# Editing a nanobody against a VapC toxin

Target, a type II toxin-antitoxin system VapC family toxin from Hymenobacter: MSPTLLDTDTLSLLLRQQPTVDSRAYEYMQVQGVLQFSIITYYESLSGLLYRDARQQLRQFQQLVALHEIVPLTTESVAISARIEADLRSRGQSIGPTDTLIAGIALANNLQLATNNTRHFSRIEGLQLVNWTQ

Starting nanobody (VHH): QVQLQESGGGLVQPGGSLRLSCAASGFTLSGSPMRWYRQAPGEEREFVAFISGDGDIINYADSVKGRFTISRDNGKNTLYLQMNSLKPEDTAVYFCVAKLPDGRSSWGQGTQVTVSS

Folding the sequences together gives this model.
């Protein structure tokens, strides 16, 4: 399995132990040895758990974070995201700023993106997508 | 200069044992998550073993579980991989990898392990 960045929804399903996502993560870990998710996904996941006051899920999330990698924003990734946003906006097909930031991180790091939101991300040329729910 | 240097590879018969070492210089291993990977000729690199920065979490690939043991000696600034019950399919170049405090990963140059009768 190729190096992969997990989006926020995929990480959420992993935290809920959805069986298909768990099985794909297990197989992925046999080869890659580490999960990767963006600093944007860290923010979205953390803010959602804090809003819901989900103390047990927050502990599980922090344990996952401690064992795995957060891929940061950089000037390079943000430049890629800006080009994506400008192009999509010129066509009336904007997908939202957090999704373009996630896509820029994936492209800058030569990562494919694990998402079940293929409608939005398929608009981005050169971004390889996988769906761990299938 | 941050450097990782593997040693302890070699030729061994099936069923034999080797102990790999990964000496770190230019940074302190303590607190750094560490991994072993291996790569056979013509294959993609694959995960072998993980140890967390505090040593409390240890994971192995299924193919080596029960045969390999990852450990560290923070006093010697060294990571180890004890490999027992070696099989021909364990033949590969073995790499150690450290996650540095600045977020970068540092890779060793690798040490060859050959399991052959």
């Amino acid at each position: 399995m190729s190096p992969t960045l997990l989006d926020t929804d995929t990480l959420s399903l992993l935290l809920r132990q959805q069986p298909t996502v768990d099985s794909r993560a297990y197989e992925y870990m046999q080869v890659q040895g580490v999960l990767q998710f963006s600093i944007i996904t860290y923010y979205e996941s953390l803010s959602g758990l804090l809003y819901r006051d989900a103390r047990q899920q927050l502990r599980q999330f922090q344990q996952l974070v401690a064992l795995h990698e957060i891929v940061p924003l950089t000037t390079e990734s943000v430049a890629i995201s800006a080009r994506i946003e400008a192009d999509l906006r010129s066509r009336g097909q904007s997908i939202g700023p957090t999704d373009t930031l996630i896509a820029g991180i994936a492209l800058a790091n030569n990562l494919q993106l694990a998402t079940n939101n293929t409608r939005h991300f398929s608009r981005i040329e050169g971004l390889q997508l996988v769906n761990w729910t299938q | 200069q941050v450097q990782l240097q593997e040693s302890g590879g070699g030729l061994v018969q099936p069923g034999g044992s080797l102990r790999l070492s990964c000496a770190a210089s230019g940074f302190t291993l303590s607190g750094s998550p560490m991994r072993w990977y291996r790569q056979a000729p013509g294959e993609e690199r694959e995960f072998v073993a993980f140890i967390s920065g505090d040593g409390d979490i240890i994971n192995y690939a299924d193919s080596v579980k029960g045969r390999f043991t990852i450990s560290r000696d923070n006093g010697k600034n060294t990571l180890y991989l004890q490999m027992n019950s070696l099989k021909p399919e364990d033949t590969a170049v073995y790499f150690c990898v450290a996650k540095l405090p600045d977020g970068r990963s540092s890779w060793g140059q690798g040490t060859q392990v050959t399991v052959s009768s």

The target site comprises helix residues Y26, M29 to Q32, A66 and L67, loop residues G33, V34 and H68, and strand residue E69. Numbering is sequential along each chain.

At the start, the binder's framework residues Y37, F47 and D62 cover target Y26 and Q30 to G33. Binder R35 hydrogen-bonds to the target's G33 backbone and rests on V34. Binder F50 and I57 lie against target L67, and binder K99 forms a salt bridge with target E69.

All structures and binding effects here are model predictions, untested by experiment. Each candidate is built from and compared with the baseline, the best design so far.

## S105D

Q: What happens when CDR3 serine 105 becomes aspartate?

A: Computed binding goes down sharply. The serine only grazes target E69, yet with aspartate the binder cannot be placed reliably. Repulsion between neighbouring negative charges is a plausible cause.

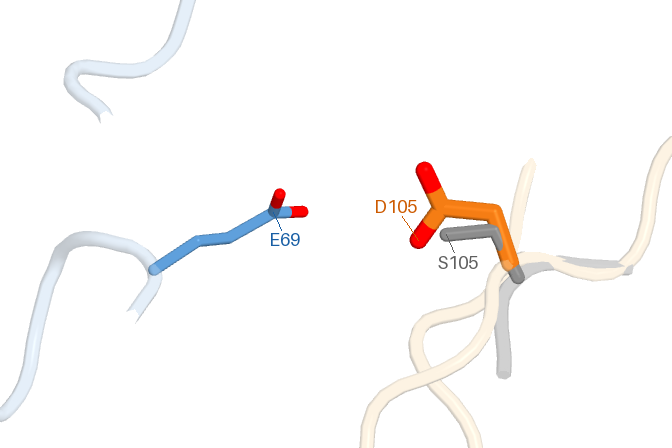
S105D beside target E69, with the old side chain gray, the new one orange and target residues blue. Here and below, any dashes link polar atoms that lie close in one sampled model; the discussion ignores those that don't recur across predictions.

## S105G

Q: How does glycine fare at the same position?

A: It is predicted to be strongly deleterious, leaving no dependable binding arrangement. Glycine is uncharged, so repulsion cannot explain this. Losing the light touch on target E69, or loosening CDR3, may be responsible.

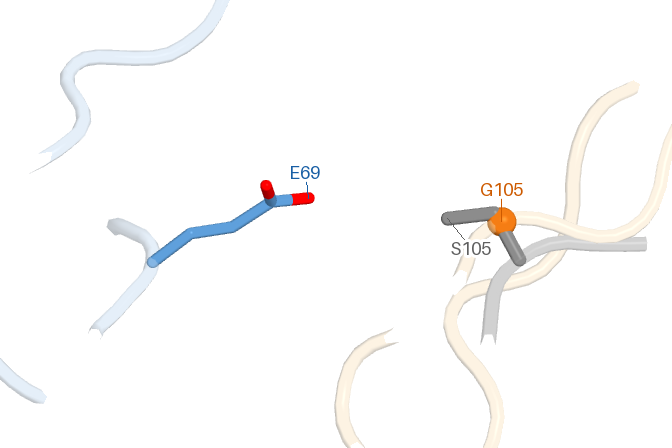
S105G beside target E69.

## P33V

Q: What follows from replacing CDR1 proline 33 with valine?

A: Predicted binding is greatly improved, and this candidate becomes the baseline. Proline has no lasting contact, whereas valine nestles against target L67. Its branched hydrocarbon side chain probably helps shield that leucine from water.

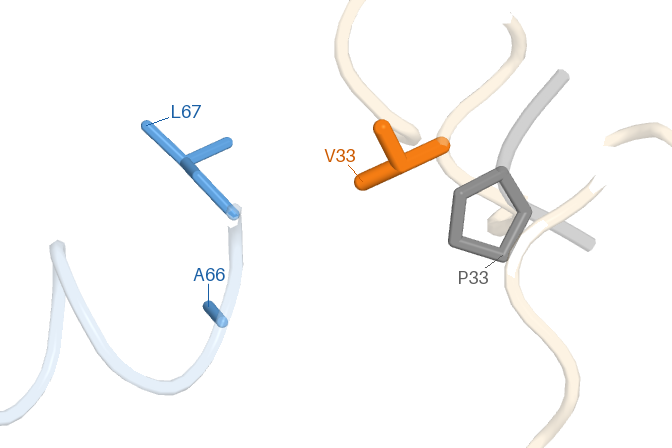
P33V with target A66 and L67.

## G103P

Q: What does proline do in place of CDR3 glycine 103?

A: Computed binding goes down steeply, so glycine stays. It brushes target E69 and I70, while the proline candidate has no clear placement. Proline's ring may forbid a backbone shape that the loop needs.

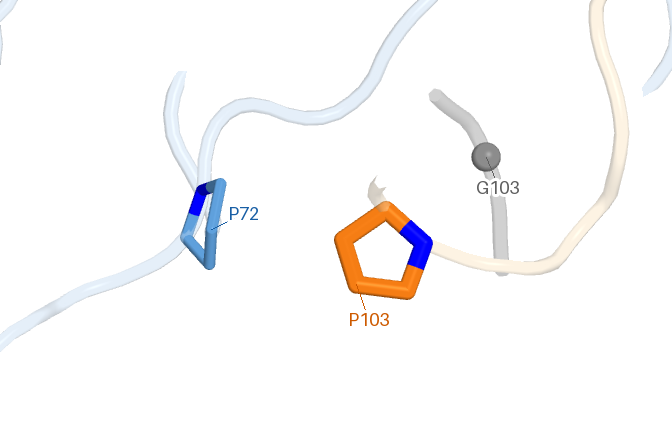
G103P with target P72.

## G31N/D56I/P101Q

Q: What comes of one edit in each CDR: asparagine at 31, isoleucine at 56 and glutamine at 101?

A: The combination is predicted to be beneficial, and all three edits join the baseline. None of these positions touches the target steadily before or after. Contacts therefore do not explain the gain, and no single edit can be credited.

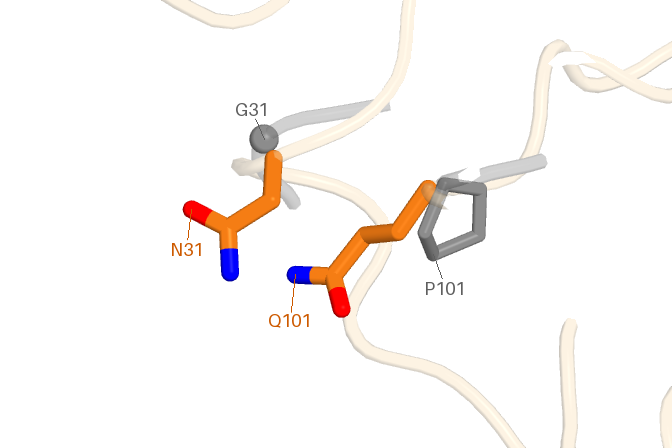
G31N and P101Q, with no target residue near enough to draw.

## R35L/S52I/S105A

Q: How do nonpolar replacements fare at CDR1 position 35, CDR2 position 52 and CDR3 position 105?

A: Predicted binding is greatly reduced, with no trustworthy fit. In the baseline, binder R35 hydrogen-bonds to the backbone of target G33 and L67, binder S52 skims target L67, and binder S105 now hydrogen-bonds to target E69. The new side chains cannot form such bonds, a likely cost that cannot be divided among the edits.

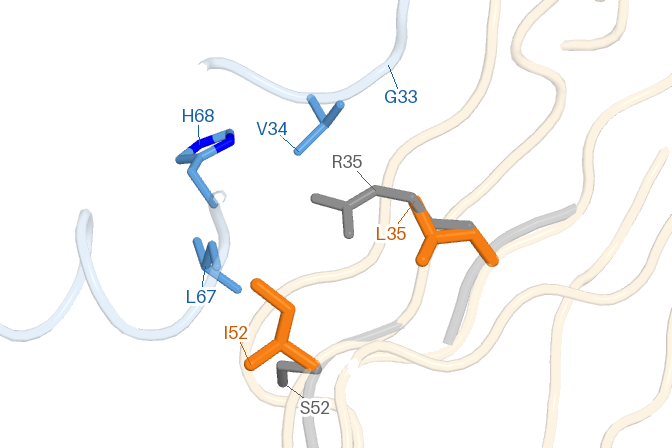
R35L and S52I with target G33, V34, L67 and H68.

## R35N/K99V

Q: What if arginine 35 becomes asparagine and CDR3 lysine 99 becomes valine?

A: The pair is predicted to be highly deleterious, and the binder's position becomes uncertain. In this baseline, binder K99 hydrogen-bonds to the backbone of target V65, A66 and H68. Valine cannot do that, and asparagine is probably too short to reproduce the arginine's bonds.

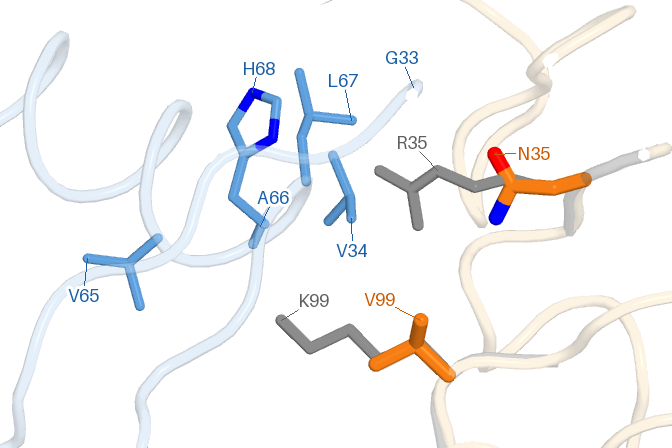
R35N and K99V with target G33, V34 and V65 to H68.

## I57Y

Q: How does the design respond to tyrosine at CDR2 position 57?

A: Predicted binding is essentially unchanged, and the baseline keeps isoleucine. Both side chains lie against target L67, and tyrosine adds a hydrogen bond to target Q63. That bond may merely replace one made with water.

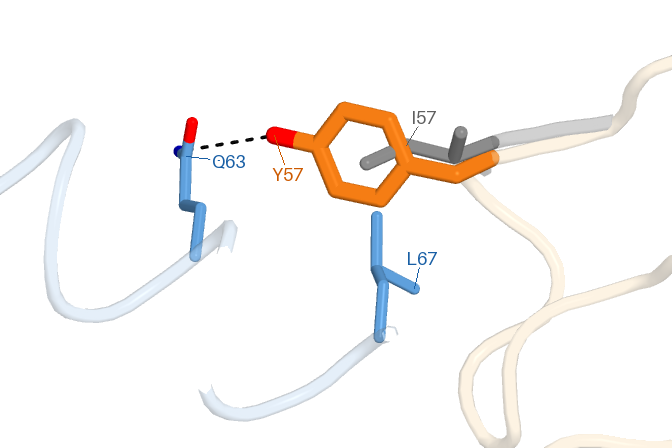
I57Y with target Q63 and L67.

## R35S/S52L/K99L

Q: What is the effect of serine at 35 with leucines at 52 and 99?

A: Computed binding goes down a long way, and no reliable complex emerges. Serine lacks arginine's reach toward target G33, V34 and L67, and leucine cannot make lysine's hydrogen bonds. These losses may outweigh anything binder L52 offers near target L67.

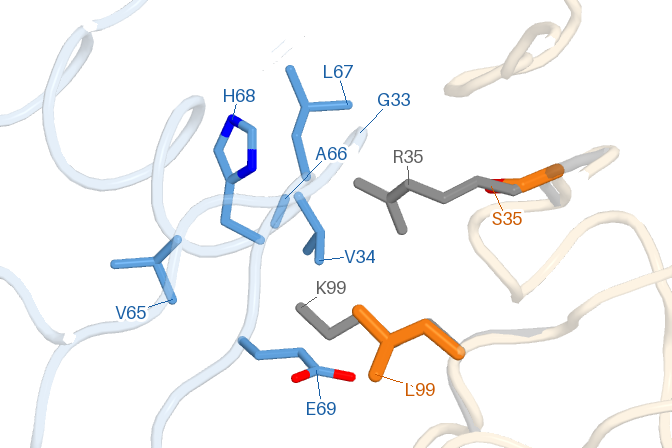
R35S and K99L with target G33, V34 and V65 to E69.

## F50Y/S105R

Q: What happens when CDR2 phenylalanine 50 gains a hydroxyl and serine 105 becomes arginine?

A: Predicted binding is much reduced, and the binder shifts. Its F50 only skims target M29, G33 and L67, whereas Y50 presses on target G33 and V34. Binder position 105 switches its hydrogen bond from target E69 to Q32.

Binder R35, Y37 and F47 gain contacts around target V31 and Q32. However, binder V33 leaves target L67, and binder R35 loses target G33 and V34. The new contacts seem a poor exchange, though either edit could drive the shift.

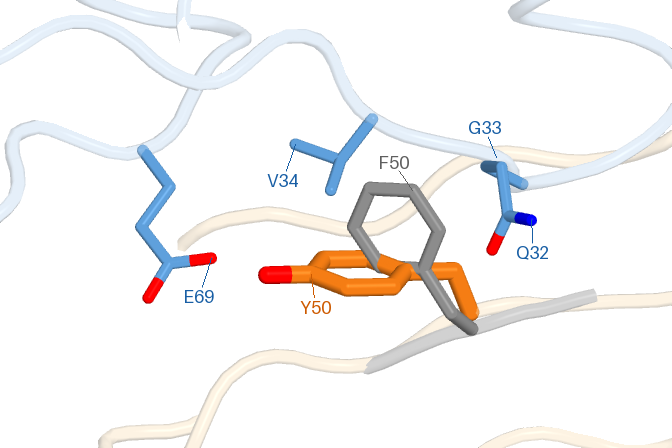
F50Y with target Q32, G33, V34 and E69.

## K99R

Q: What does exchanging lysine 99 for arginine do?

A: This edit is predicted to be strongly deleterious. The charge is preserved, yet the binder finds no convincing placement. Arginine's broad, flat tip may not fit where lysine's compact amino group meets the backbone of target V65, A66 and H68.

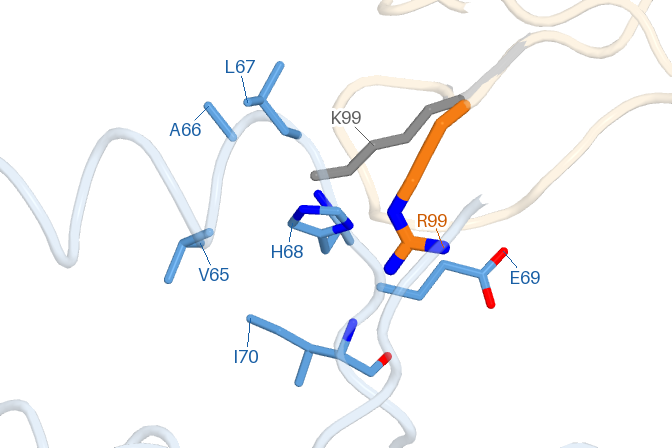
K99R with target V65 to I70.

## R35Q/I57R

Q: How does glutamine at 35 fare alongside arginine at 57?

A: Computed binding goes down heavily, leaving the arrangement unresolved. Glutamine is shorter than arginine and may miss the backbone of target G33 and L67. Meanwhile, I57R puts a charge where isoleucine meets the nonpolar side chain of target L67. Either could contribute.

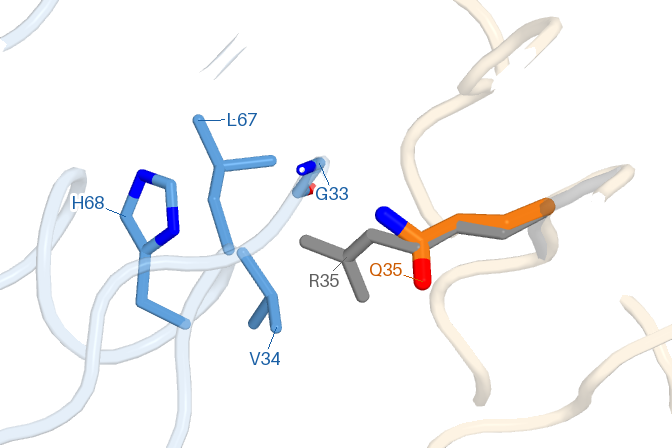
R35Q with target G33, V34, L67 and H68.

## S52Y

Q: What results from enlarging CDR2 serine 52 to tyrosine?

A: The edit is predicted to be roughly neutral and is not kept. Serine scarcely reaches target L67, while tyrosine covers target A66 and L67. Elsewhere, binder F47 loses its packing against target V31, which may cancel the gain.

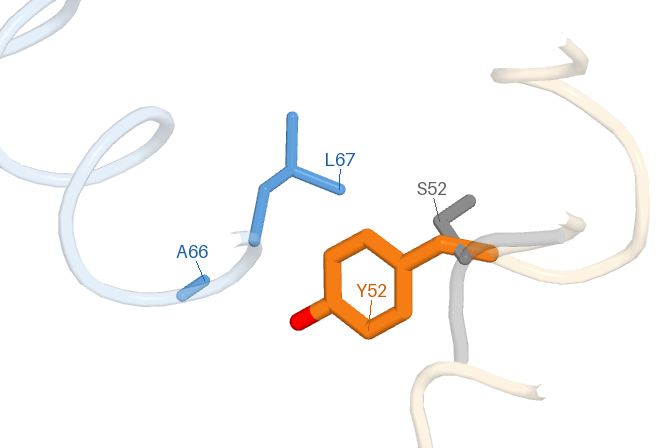
S52Y with target A66 and L67.

## V33P

Q: What if CDR1 position 33 returns to proline?

A: Predicted binding is greatly reduced, so valine stays. Proline just brushes target A66, and both binder positions 33 and 57 lose their hold on target L67. This suggests that valine also helps seat its CDR2 neighbour.

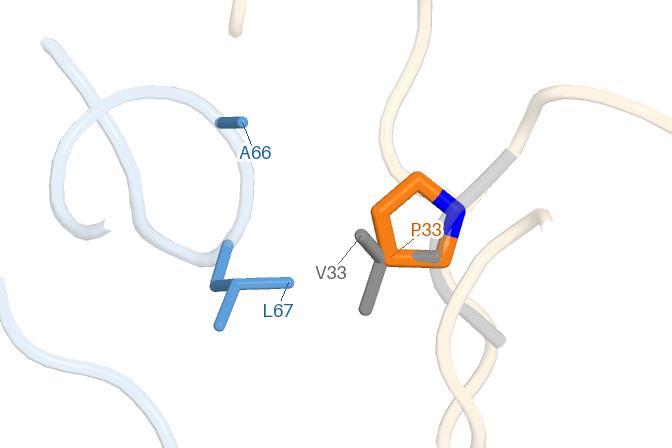
V33P with target A66 and L67.

## R35F/K99R

Q: What comes of phenylalanine at 35 with arginine at 99?

A: Computed binding goes down sharply, with no dependable fit. Phenylalanine cannot donate the hydrogen bonds that binder R35 makes to target G33 and L67. Since K99R is damaging alone, however, the ring's own effect is unknown.

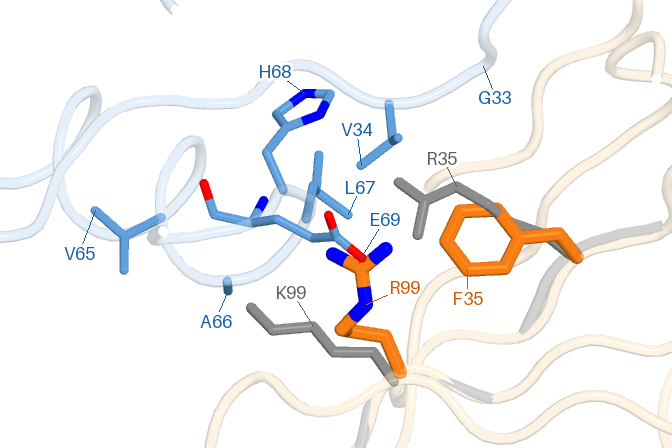
R35F and K99R with target G33, V34 and V65 to E69.

## R35W/S52N/K99R

Q: How do tryptophan at 35, asparagine at 52 and arginine at 99 fare together?

A: The set is predicted to be severely deleterious, and the binder cannot be placed with confidence. Bulky tryptophan may fit poorly beside target G33 and V34. K99R could also account for the loss, obscuring whatever S52N does near target L67.

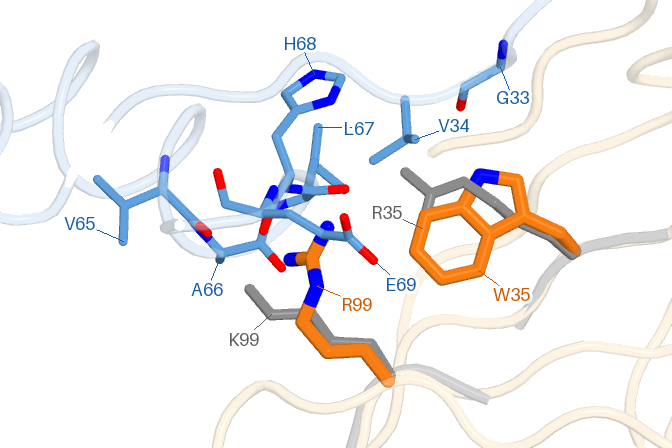
R35W and K99R with target G33, V34 and V65 to E69.

## K99F/S105K

Q: What happens when CDR3 takes phenylalanine at 99 and lysine at 105?

A: Computed binding goes up, and both edits enter the baseline. Binder position 99 trades hydrogen bonds to the backbone of target V65, A66 and H68 for nonpolar packing against target V34. Binder K105 lies along target E69, replacing serine's hydrogen bond with a salt bridge. Relocating the positive charge may free position 99 for a ring, but neither edit is tested alone.

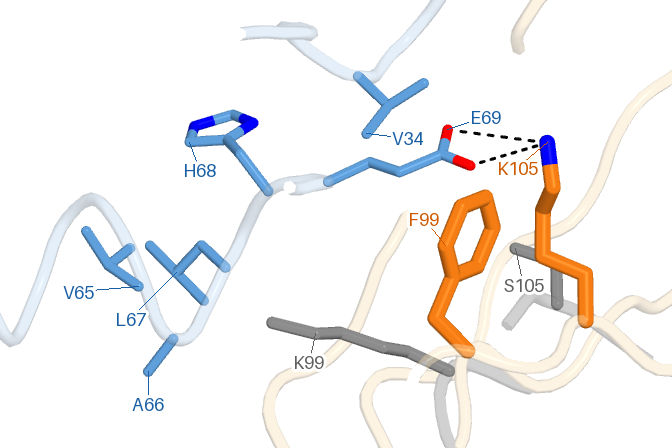
K99F and S105K with target V34 and V65 to E69.

## G31N/P33V/D56I/K99F/P101Q/S105K

The best design overall carries these edits: QVQLQESGGGLVQPGGSLRLSCAASGFTLSNSVMRWYRQAPGEEREFVAFISGDGIIINYADSVKGRFTISRDNGKNTLYLQMNSLKPEDTAVYFCVAFLQDGRKSWGQGTQVTVSS

Its predicted binding is greatly improved over the start, and its interface is modelled with confidence.

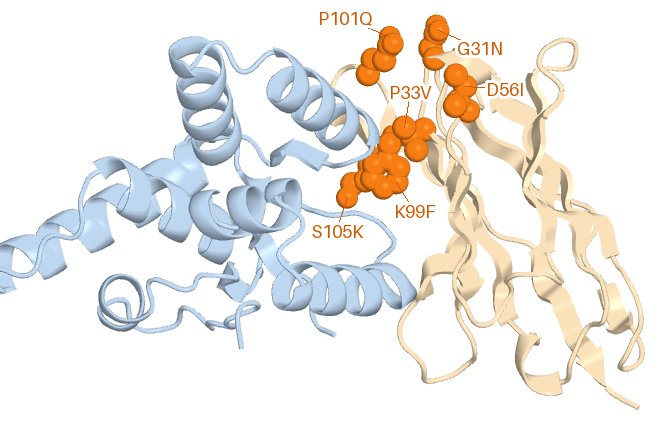
The whole final complex, with the target pale blue, the binder pale orange and side chains that differ from the start as orange spheres.

## What this target wants from a binder

The predictions favor nonpolar side chains around target L67. Binder V33 has the clearest support, while position 57 accepts isoleucine or tyrosine. In CDR3, they favor pairing an aromatic F99 against target V34 with a positive K105 at target E69.

Binder R35 supplies long-reaching hydrogen bonds to the target backbone. Every candidate replacing it fares far worse, though always with other edits present. The binder's aromatic Y37 and F47 and acidic D62 hold target Y26 and Q30 to G33, with no alternatives tested.

The predictions argue against proline at binder positions 33 or 103, aspartate or glycine at 105, arginine at 99, and the F50Y/S105R pair. Extra contacts, such as those from tyrosine at 52 or 57, do not by themselves improve predicted binding.